A glycine, with no side chain to cover its backbone, lay among the larger residues of a mostly helical site on the target, an HD domain-containing protein from Candidatus Magasanikbacteria. Variants of a nanobody directed at this site were each compared with the reference, the best design up to that point. All structures and effects described here were predicted by a model, not measured, and real binding may differ.

Target sequence: MFPKEEKRTMLRKKAQCLIRMKNKVIALFAENSPAAHDIGHISRVVKWTRIIARSEYPQDEEIRFLSRMAGWPHDTGRTVSDENHWDYSGDILLDWFKEDSFLSSLSVQHKERILYAVVNHWNDEANDFPEAIILRDADKLDSFGEIGVKRLVEYHHGNEEKIMRGLRLHYQMKADLKTKTARSIMEQGNLFGPIKELQRNLLSSRIKKLKLT

Starting nanobody: QVQLVESGGGLVQPGGSLRLSCAASGFTLRYYNMGWFRQDPGKEREFVAALEIFESKPAYADSVKGRFTISRDNAKNTLYLQMNNPKPEDTAVYYCARFHLFGNTLSASNVDYWGQGTQVTVSS

The predicted pose of the binder on its target:
Amino acid sequence: MFPKEEKRTMLRKKAQCLIRMKNKVIALFAENSPAAHDIGHISRVVKWTRIIARSEYPQDEEIRFLSRMAGWPHDTGRTVSDENHWDYSGDILLDWFKEDSFLSSLSVQHKERILYAVVNHWNDEANDFPEAIILRDADKLDSFGEIGVKRLVEYHHGNEEKIMRGLRLHYQMKADLKTKTARSIMEQGNLFGPIKELQRNLLSSRIKKLKLT
Amino acid sequence: QVQLVESGGGLVQPGGSLRLSCAASGFTLRYYNMGWFRQDPGKEREFVAALEIFESKPAYADSVKGRFTISRDNAKNTLYLQMNNPKPEDTAVYYCARFHLFGNTLSASNVDYWGQGTQVTVSS
């Protein structure tokens, strides 16, 4: 009886923490929304974290919770600067853990794991916790498909030379996917196809320009 | 690559002061539990002080409480130990440490990265 009641109370607290985190991010991005890293990107990444966590760790509600909790704030630092945004995201998250009554009530270990995933989401060598790997795979997945192409073009303001250079990172990101689930999503959805098409179109355009000069 | 580099050790007179520095690279130190340990020859490393991410106050060993102050400079990514009123028994090699996030104790067994150490000698 006590264990079941305690579990239901903890699940309600976790659900409220997720709602609080989401609402803080939405409010922050309503004030200042980066062009290629908007609330739409964050929402899609959170959805990917849930899918990957559920598939990779079907019996572990903790990893699913922590992955979603880290997904919401991972890009909040871009409201300050694109350079080293993961550190600014970390600083914003620390303030929210201190100031918000539901977020402050999370265990120290939960706060540390969420913070670790957020501040290291750029770093493929930071693999101490599964949710850090899941977040990076989820974030990488949003760089592909038709959405990924649109985001890449928008990030570079249509500058073809910068887009072409950025495409090298997409090949590396595909190779760096760590979870079986993320690799399966890439392959079954043909998410790299639009990246290859963009590259072909840019190369064709460059050849035409050289012939005209 | 995670690296911790201590500096500022040396000879100090009892009742004087000395400030140790630990420059961190390869990570942003304010997102980790950080600390100082010290070691006499032939003994295990002894906890001195720590800054924990989610604790409002630093932790100190009873032997240094009120005399030593741990702090950090986030802009320089540097941890400090201010040693006021040092005693001869504070003579040791001092190590900067980053604690492993899996552990919940401030023991040497929960340290994942150590600096090379800096000698502090308190003489008459």

Residues are numbered sequentially along each chain, not by an antibody scheme, and all substitutions were in the nanobody.

## Variant 1: Y31M

Y31M replaced a CDR1 tyrosine that lay against the target's glycine, Gly90, and the surrounding Asp87, Leu94, Leu115 and Val119. It also hydrogen-bonded to Asp91 and to the backbone of both aspartates. Predicted binding weakened greatly relative to the reference. The nanobody could no longer be placed reliably, which suggested that a flexible methionine was a poor stand-in for a flat ring over the glycine.

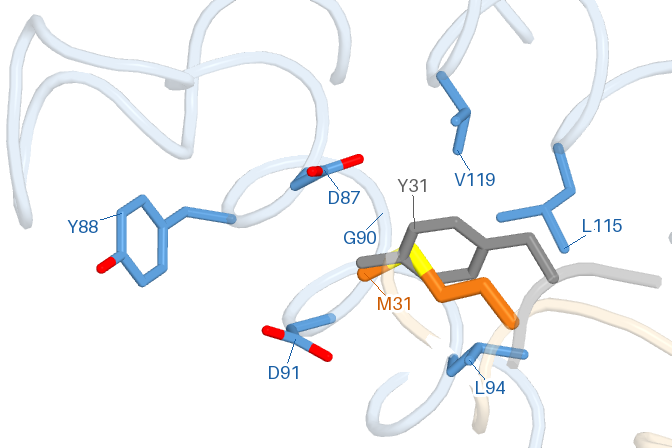
Y31M is shown with the old side chain in gray, the new in orange, and target residues including Gly90, Leu94 and Leu115 in blue. Each close-up shows one of several predicted models, with close polar atoms joined by dashes; a bond that most other predictions lack is treated as absent in the text.

## Variant 2: I53E

I53E put a carboxylate in CDR2, where isoleucine had touched the target's Leu115. The variant's predicted affinity decreased sharply. No dependable binding mode emerged, possibly because a charged group gives up its water at a cost that a leucine neighbor cannot repay.

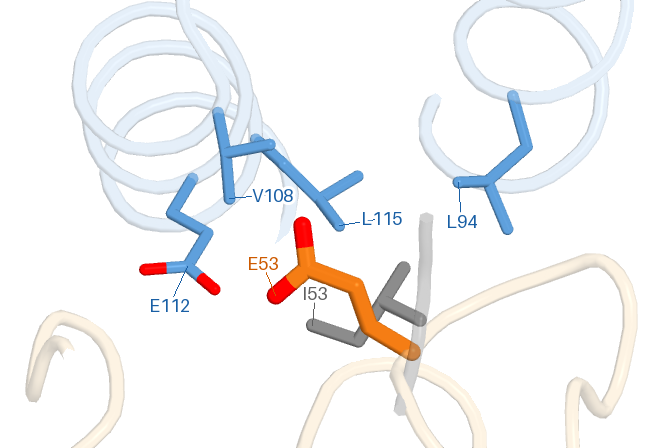
I53E is overlaid on the reference pose, beside target Leu94, Val108, Glu112 and Leu115.

## Variant 3: R30K

R30K exchanged the CDR1 arginine that formed a salt bridge with the target's Asp91. With lysine in place, the target was predicted to be engaged about as well as by the reference, which was kept. Lysine preserved the bridge, although the nanobody's Thr28 lost its packing against Asp87 and its Tyr31 lost the bond to the Asp91 backbone. Either positive side chain appeared to serve.

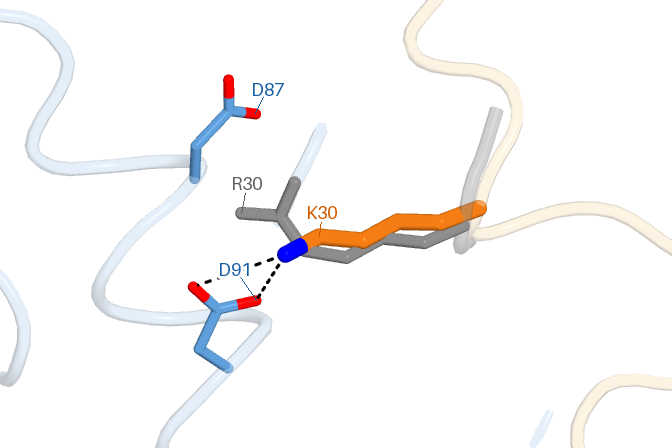
R30K is shown with target Asp87 and Asp91.

## Variant 4: F54V

F54V shortened a CDR2 residue whose ring had rested among the target's Leu94, Phe97, Val108, Lys111 and Glu112. As a result, computed affinity fell steeply. The model settled on no clear complex. Valine was probably too short to fill a patch formed by hydrophobic residues and the aliphatic stems of charged ones.

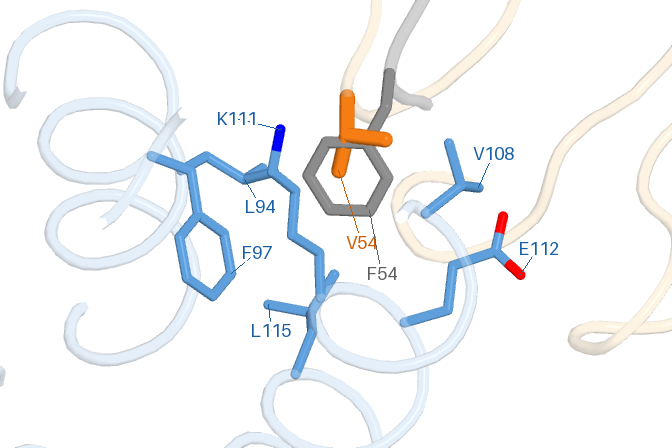
F54V is shown among target Leu94, Phe97, Val108, Lys111 and Glu112.

## Variant 5: F54W

F54W enlarged the same ring, which had reached from the target's Leu94 and Phe97 to Glu112. Modelled binding was much weaker than that of the reference. Again the placement was uncertain. Taken with valine, this implied a patch of limited size, which phenylalanine filled and tryptophan overfilled.

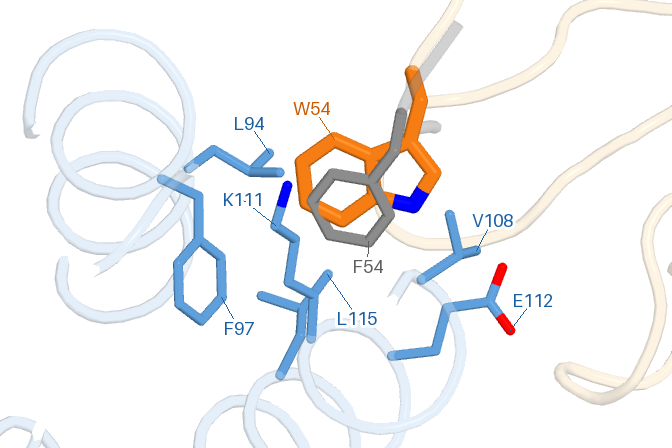
F54W is shown among target Leu94, Phe97, Val108 and Leu115.

## Variant 6: L101V

L101V trimmed a CDR3 leucine in contact with the target's Glu112, Tyr116 and Phe129. The variant's predicted affinity increased, and it became the reference. Valine touched the same residues, so the contacts did not explain the gain. A compact, β-branched side chain may have fitted with less strain or steadied the loop.

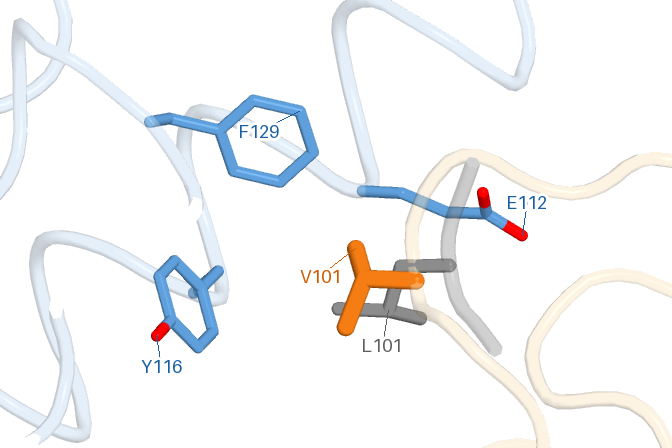
L101V is shown against target Glu112, Tyr116 and Phe129.

## Variant 7: F54V/V101K

F54V/V101K altered both Phe54, then touching the target's Leu94, Phe97, Lys111 and Glu112, and Val101, which met Glu112, Tyr116 and Phe129. With this pair in place, predicted engagement was far poorer than for the reference. No trustworthy structure of the complex resulted. Because F54V had been very damaging alone, the effect of the lysine could not be judged.

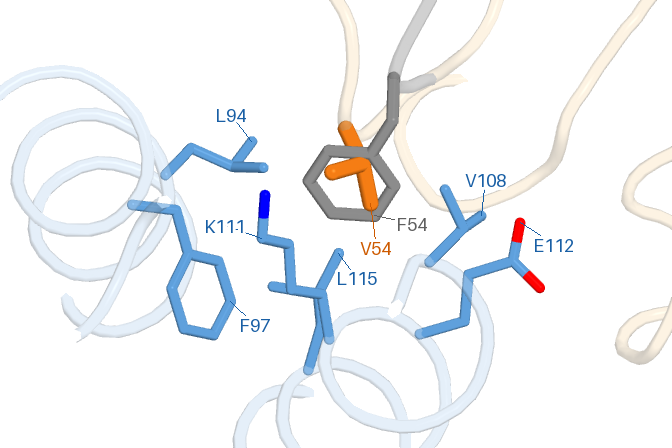
The F54V substitution of this pair is shown with target Leu94, Phe97, Lys111 and Glu112.

## Variant 8: T28Y

T28Y replaced a CDR1 threonine that leaned on the target's Asp87 and hydrogen-bonded to it. The substitution lowered the expected affinity. Tyrosine kept both interactions, but the nanobody's Ile53 lost contact with target Leu115. The rigid ring may have disturbed the seating of a neighboring loop.

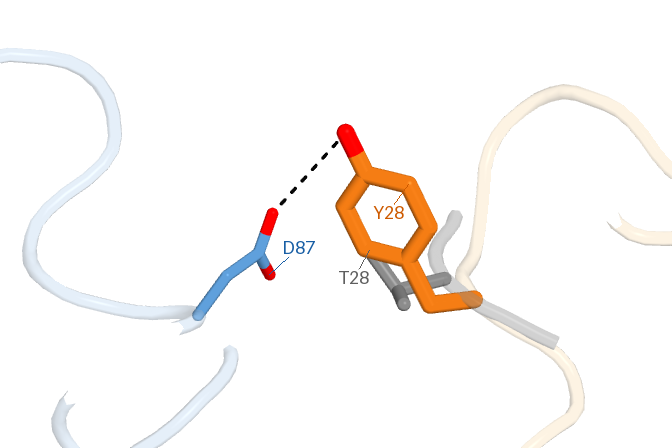
T28Y is shown beside target Asp87.

## Variant 9: T28P/F102L

T28P/F102L removed that threonine from target Asp87, along with a CDR3 phenylalanine lying against target Asp128 and Phe129. Predicted binding was essentially unchanged, and neither substitution was carried forward. Proline only grazed Asp87, and leucine touched Phe129 alone. Both original residues seemed dispensable, although opposing effects could have cancelled.

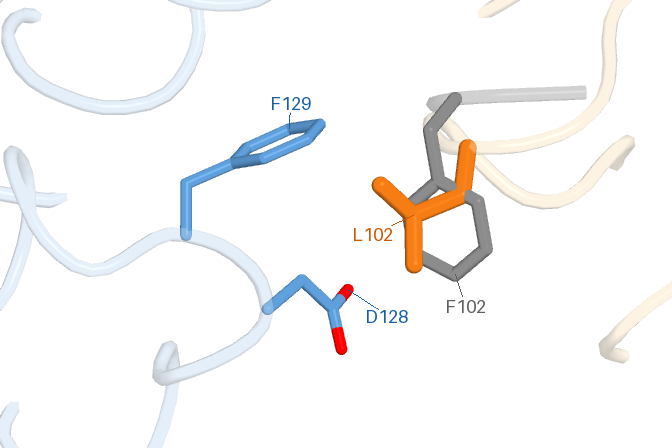
The F102L substitution of this pair is shown with target Asp128 and Phe129.

## Variant 10: Y31F

Y31F removed the hydroxyl from the tyrosine that hydrogen-bonded to target Asp87 and Asp91 and covered Gly90, Leu94, Leu115 and Val119. The variant's computed affinity rose, and Y31F joined L101V in the reference. Phenylalanine retained all the packing without the hydrogen bonds. Given the result with methionine, the ring appeared to be what mattered, while the hydroxyl's bonds may not have repaid the cost of taking it out of water.

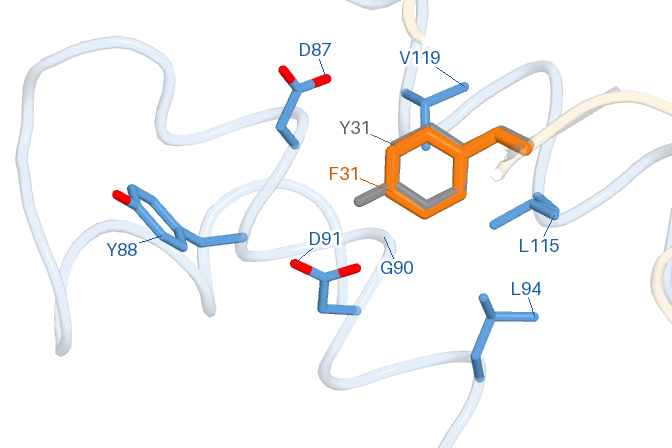
Y31F is shown with target Asp87, Gly90, Asp91, Leu94, Leu115 and Val119.

## Variant 11: I53R

I53R introduced a positive charge at the isoleucine adjoining target Leu115. With arginine there, the target was expected to be engaged far less well than by the reference. The model found no convincing arrangement, despite the nearby target Glu112. Since both charges fared badly, the position probably needed a compact nonpolar residue.

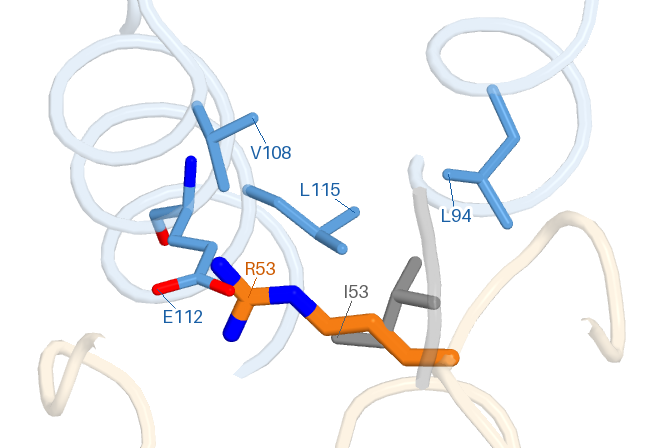
I53R is overlaid on the reference pose, beside target Leu94, Val108, Glu112 and Leu115.

## Variant 12: F102L/N110D

F102L/N110D changed CDR3 at Phe102, which in this reference touched only target Phe129, and at Asn110, which had no consistent partner on the target. Predicted affinity increased as a result, and both substitutions entered the reference. Leu102 nestled among the target's Gln109, Glu112, Arg113 and Phe129, and its backbone hydrogen-bonded to Glu112. The nanobody's Asp110 made no lasting contact.

Leucine may have let the loop sit closer, but the gain could not be assigned to it. Neither substitution was tested alone, and F102L had not produced these new contacts when paired with T28P in an earlier background.

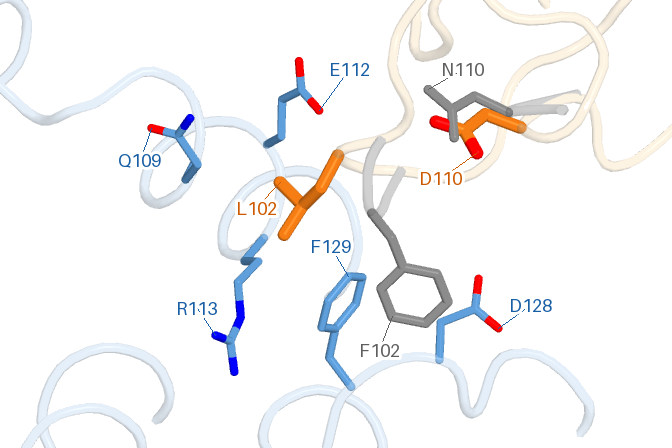
F102L/N110D is shown with target Gln109, Glu112, Arg113, Asp128 and Phe129.

## Variant 13: R30N

R30N put a short, neutral amide in place of the arginine paired with target Asp91. Modelled binding weakened relative to the reference. Asparagine scarcely reached Asp91 and Leu94, and the nanobody's Thr28 no longer rested against target Asp87. As lysine had been tolerated, the lost salt bridge was the likely cause.

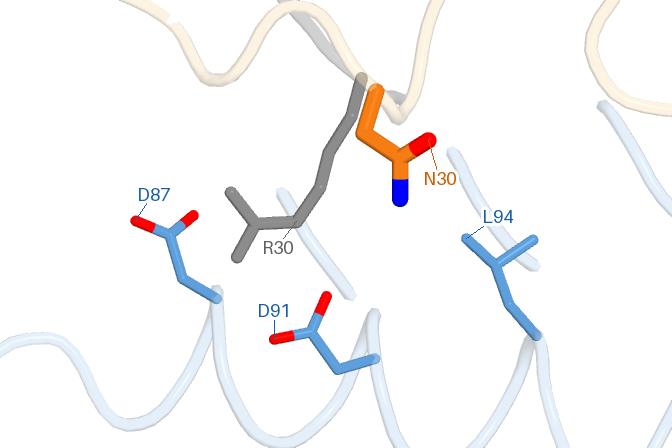
R30N is shown with target Asp87, Asp91 and Leu94.

## Variant 14: F31I

F31I replaced the ring spanning target Asp87, Gly90, Asp91, Leu94, Leu115 and Val119. The variant's predicted affinity dropped greatly. Isoleucine kept the other contacts but fell short of Leu115 and Val119, and the rest of CDR1 changed partners. Thr28 let go of target Asp87, Tyr32 moved its hydrogen bond from target Asn120 to Asp87, and Arg30 gained a salt bridge to target Asp95 while approaching the like-charged Lys98. As with methionine, hydrophobicity seemed insufficient without the ring's shape and reach.

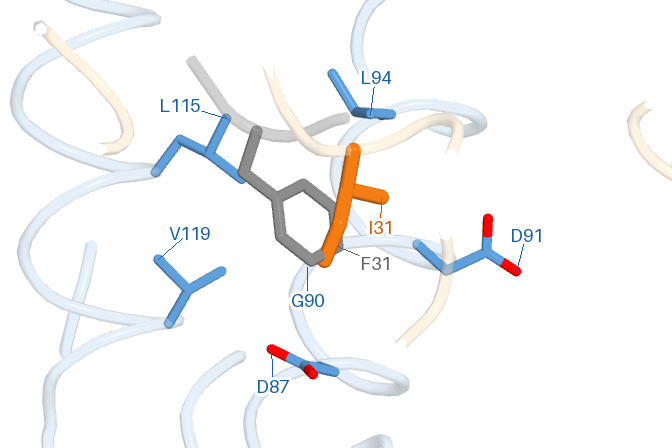
F31I is shown with target Gly90, Leu94, Leu115 and Val119.

## Variant 15: R30Y

R30Y placed an aromatic residue where arginine had bridged to target Asp91. With tyrosine present, computed engagement was much worse than for the reference. It hydrogen-bonded to Asp91 and lay against Asp91 and Leu94, but the nanobody shifted, and its Thr28 and Phe31 lost their packing with Asp87 and Asp91, respectively. The new contacts apparently could not offset the missing charge and the displacement.

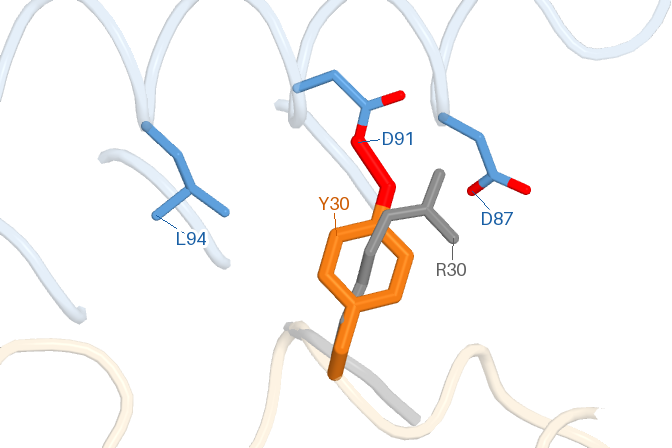
R30Y is shown with target Asp87, Asp91 and Leu94.

## Variant 16: T28R

T28R substituted a long, positive side chain for the threonine bonded to target Asp87. Expected affinity held about level, and the reference was retained. Arginine touched Asp87 without a hydrogen bond, while the nanobody's Arg30 gained packing with target Asp91 and Leu94 and a salt bridge to Asp95. These changes may have balanced, or each may have mattered little.

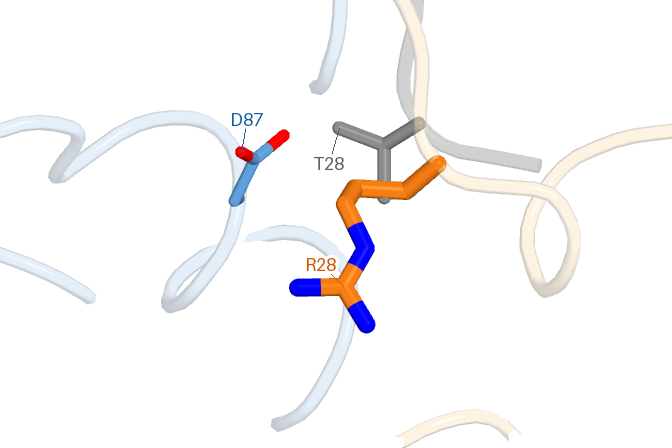
T28R is shown beside target Asp87.

## The final design and the preferences of the site

The best design was variant 12, which carried Y31F/L101V/F102L/N110D. It was predicted to bind far better than the starting nanobody, and its interface was modelled with confidence.

Final nanobody: QVQLVESGGGLVQPGGSLRLSCAASGFTLRFYNMGWFRQDPGKEREFVAALEIFESKPAYADSVKGRFTISRDNAKNTLYLQMNNPKPEDTAVYYCARFHVLGNTLSASDVDYWGQGTQVTVSS

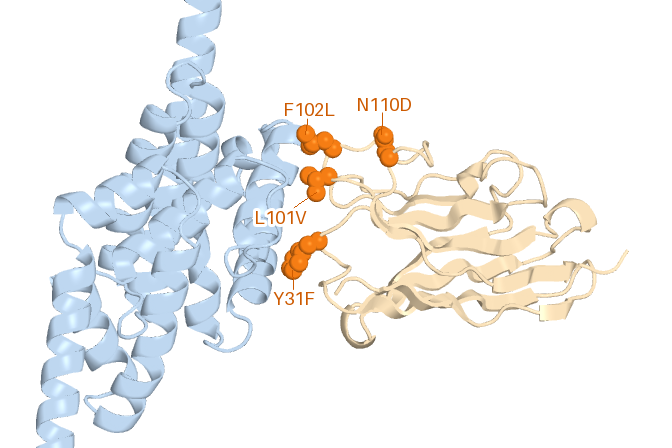
The final complex is shown with the target in pale blue, the nanobody in pale orange, and side chains differing from the start as orange spheres.

The predictions favored a closely fitted nonpolar core. Nanobody position 31 called for an aromatic ring reaching across target Gly90 to Leu115 and Val119, with phenylalanine preferred to tyrosine. Position 54 was best served by phenylalanine beside target Leu94 and Phe97, and position 53 by isoleucine against Leu115. In CDR3, valine was preferred to leucine at 101, and Leu102 and Asp110 were favored as a pair.

Around this core, the predictions favored arginine or lysine at 30, opposite target Asp91, whereas position 28 was more permissive. The nanobody's Tyr32 and Asn33 hydrogen-bonded to target Asn120 and Glu112, respectively, and its Asp112 lay near the like-charged target Asp128, but none of these was varied. The choices to avoid, on the computed evidence, were methionine or isoleucine at 31, a charge at 53, a smaller or larger residue at 54, a neutral residue at 30, and tyrosine at 28.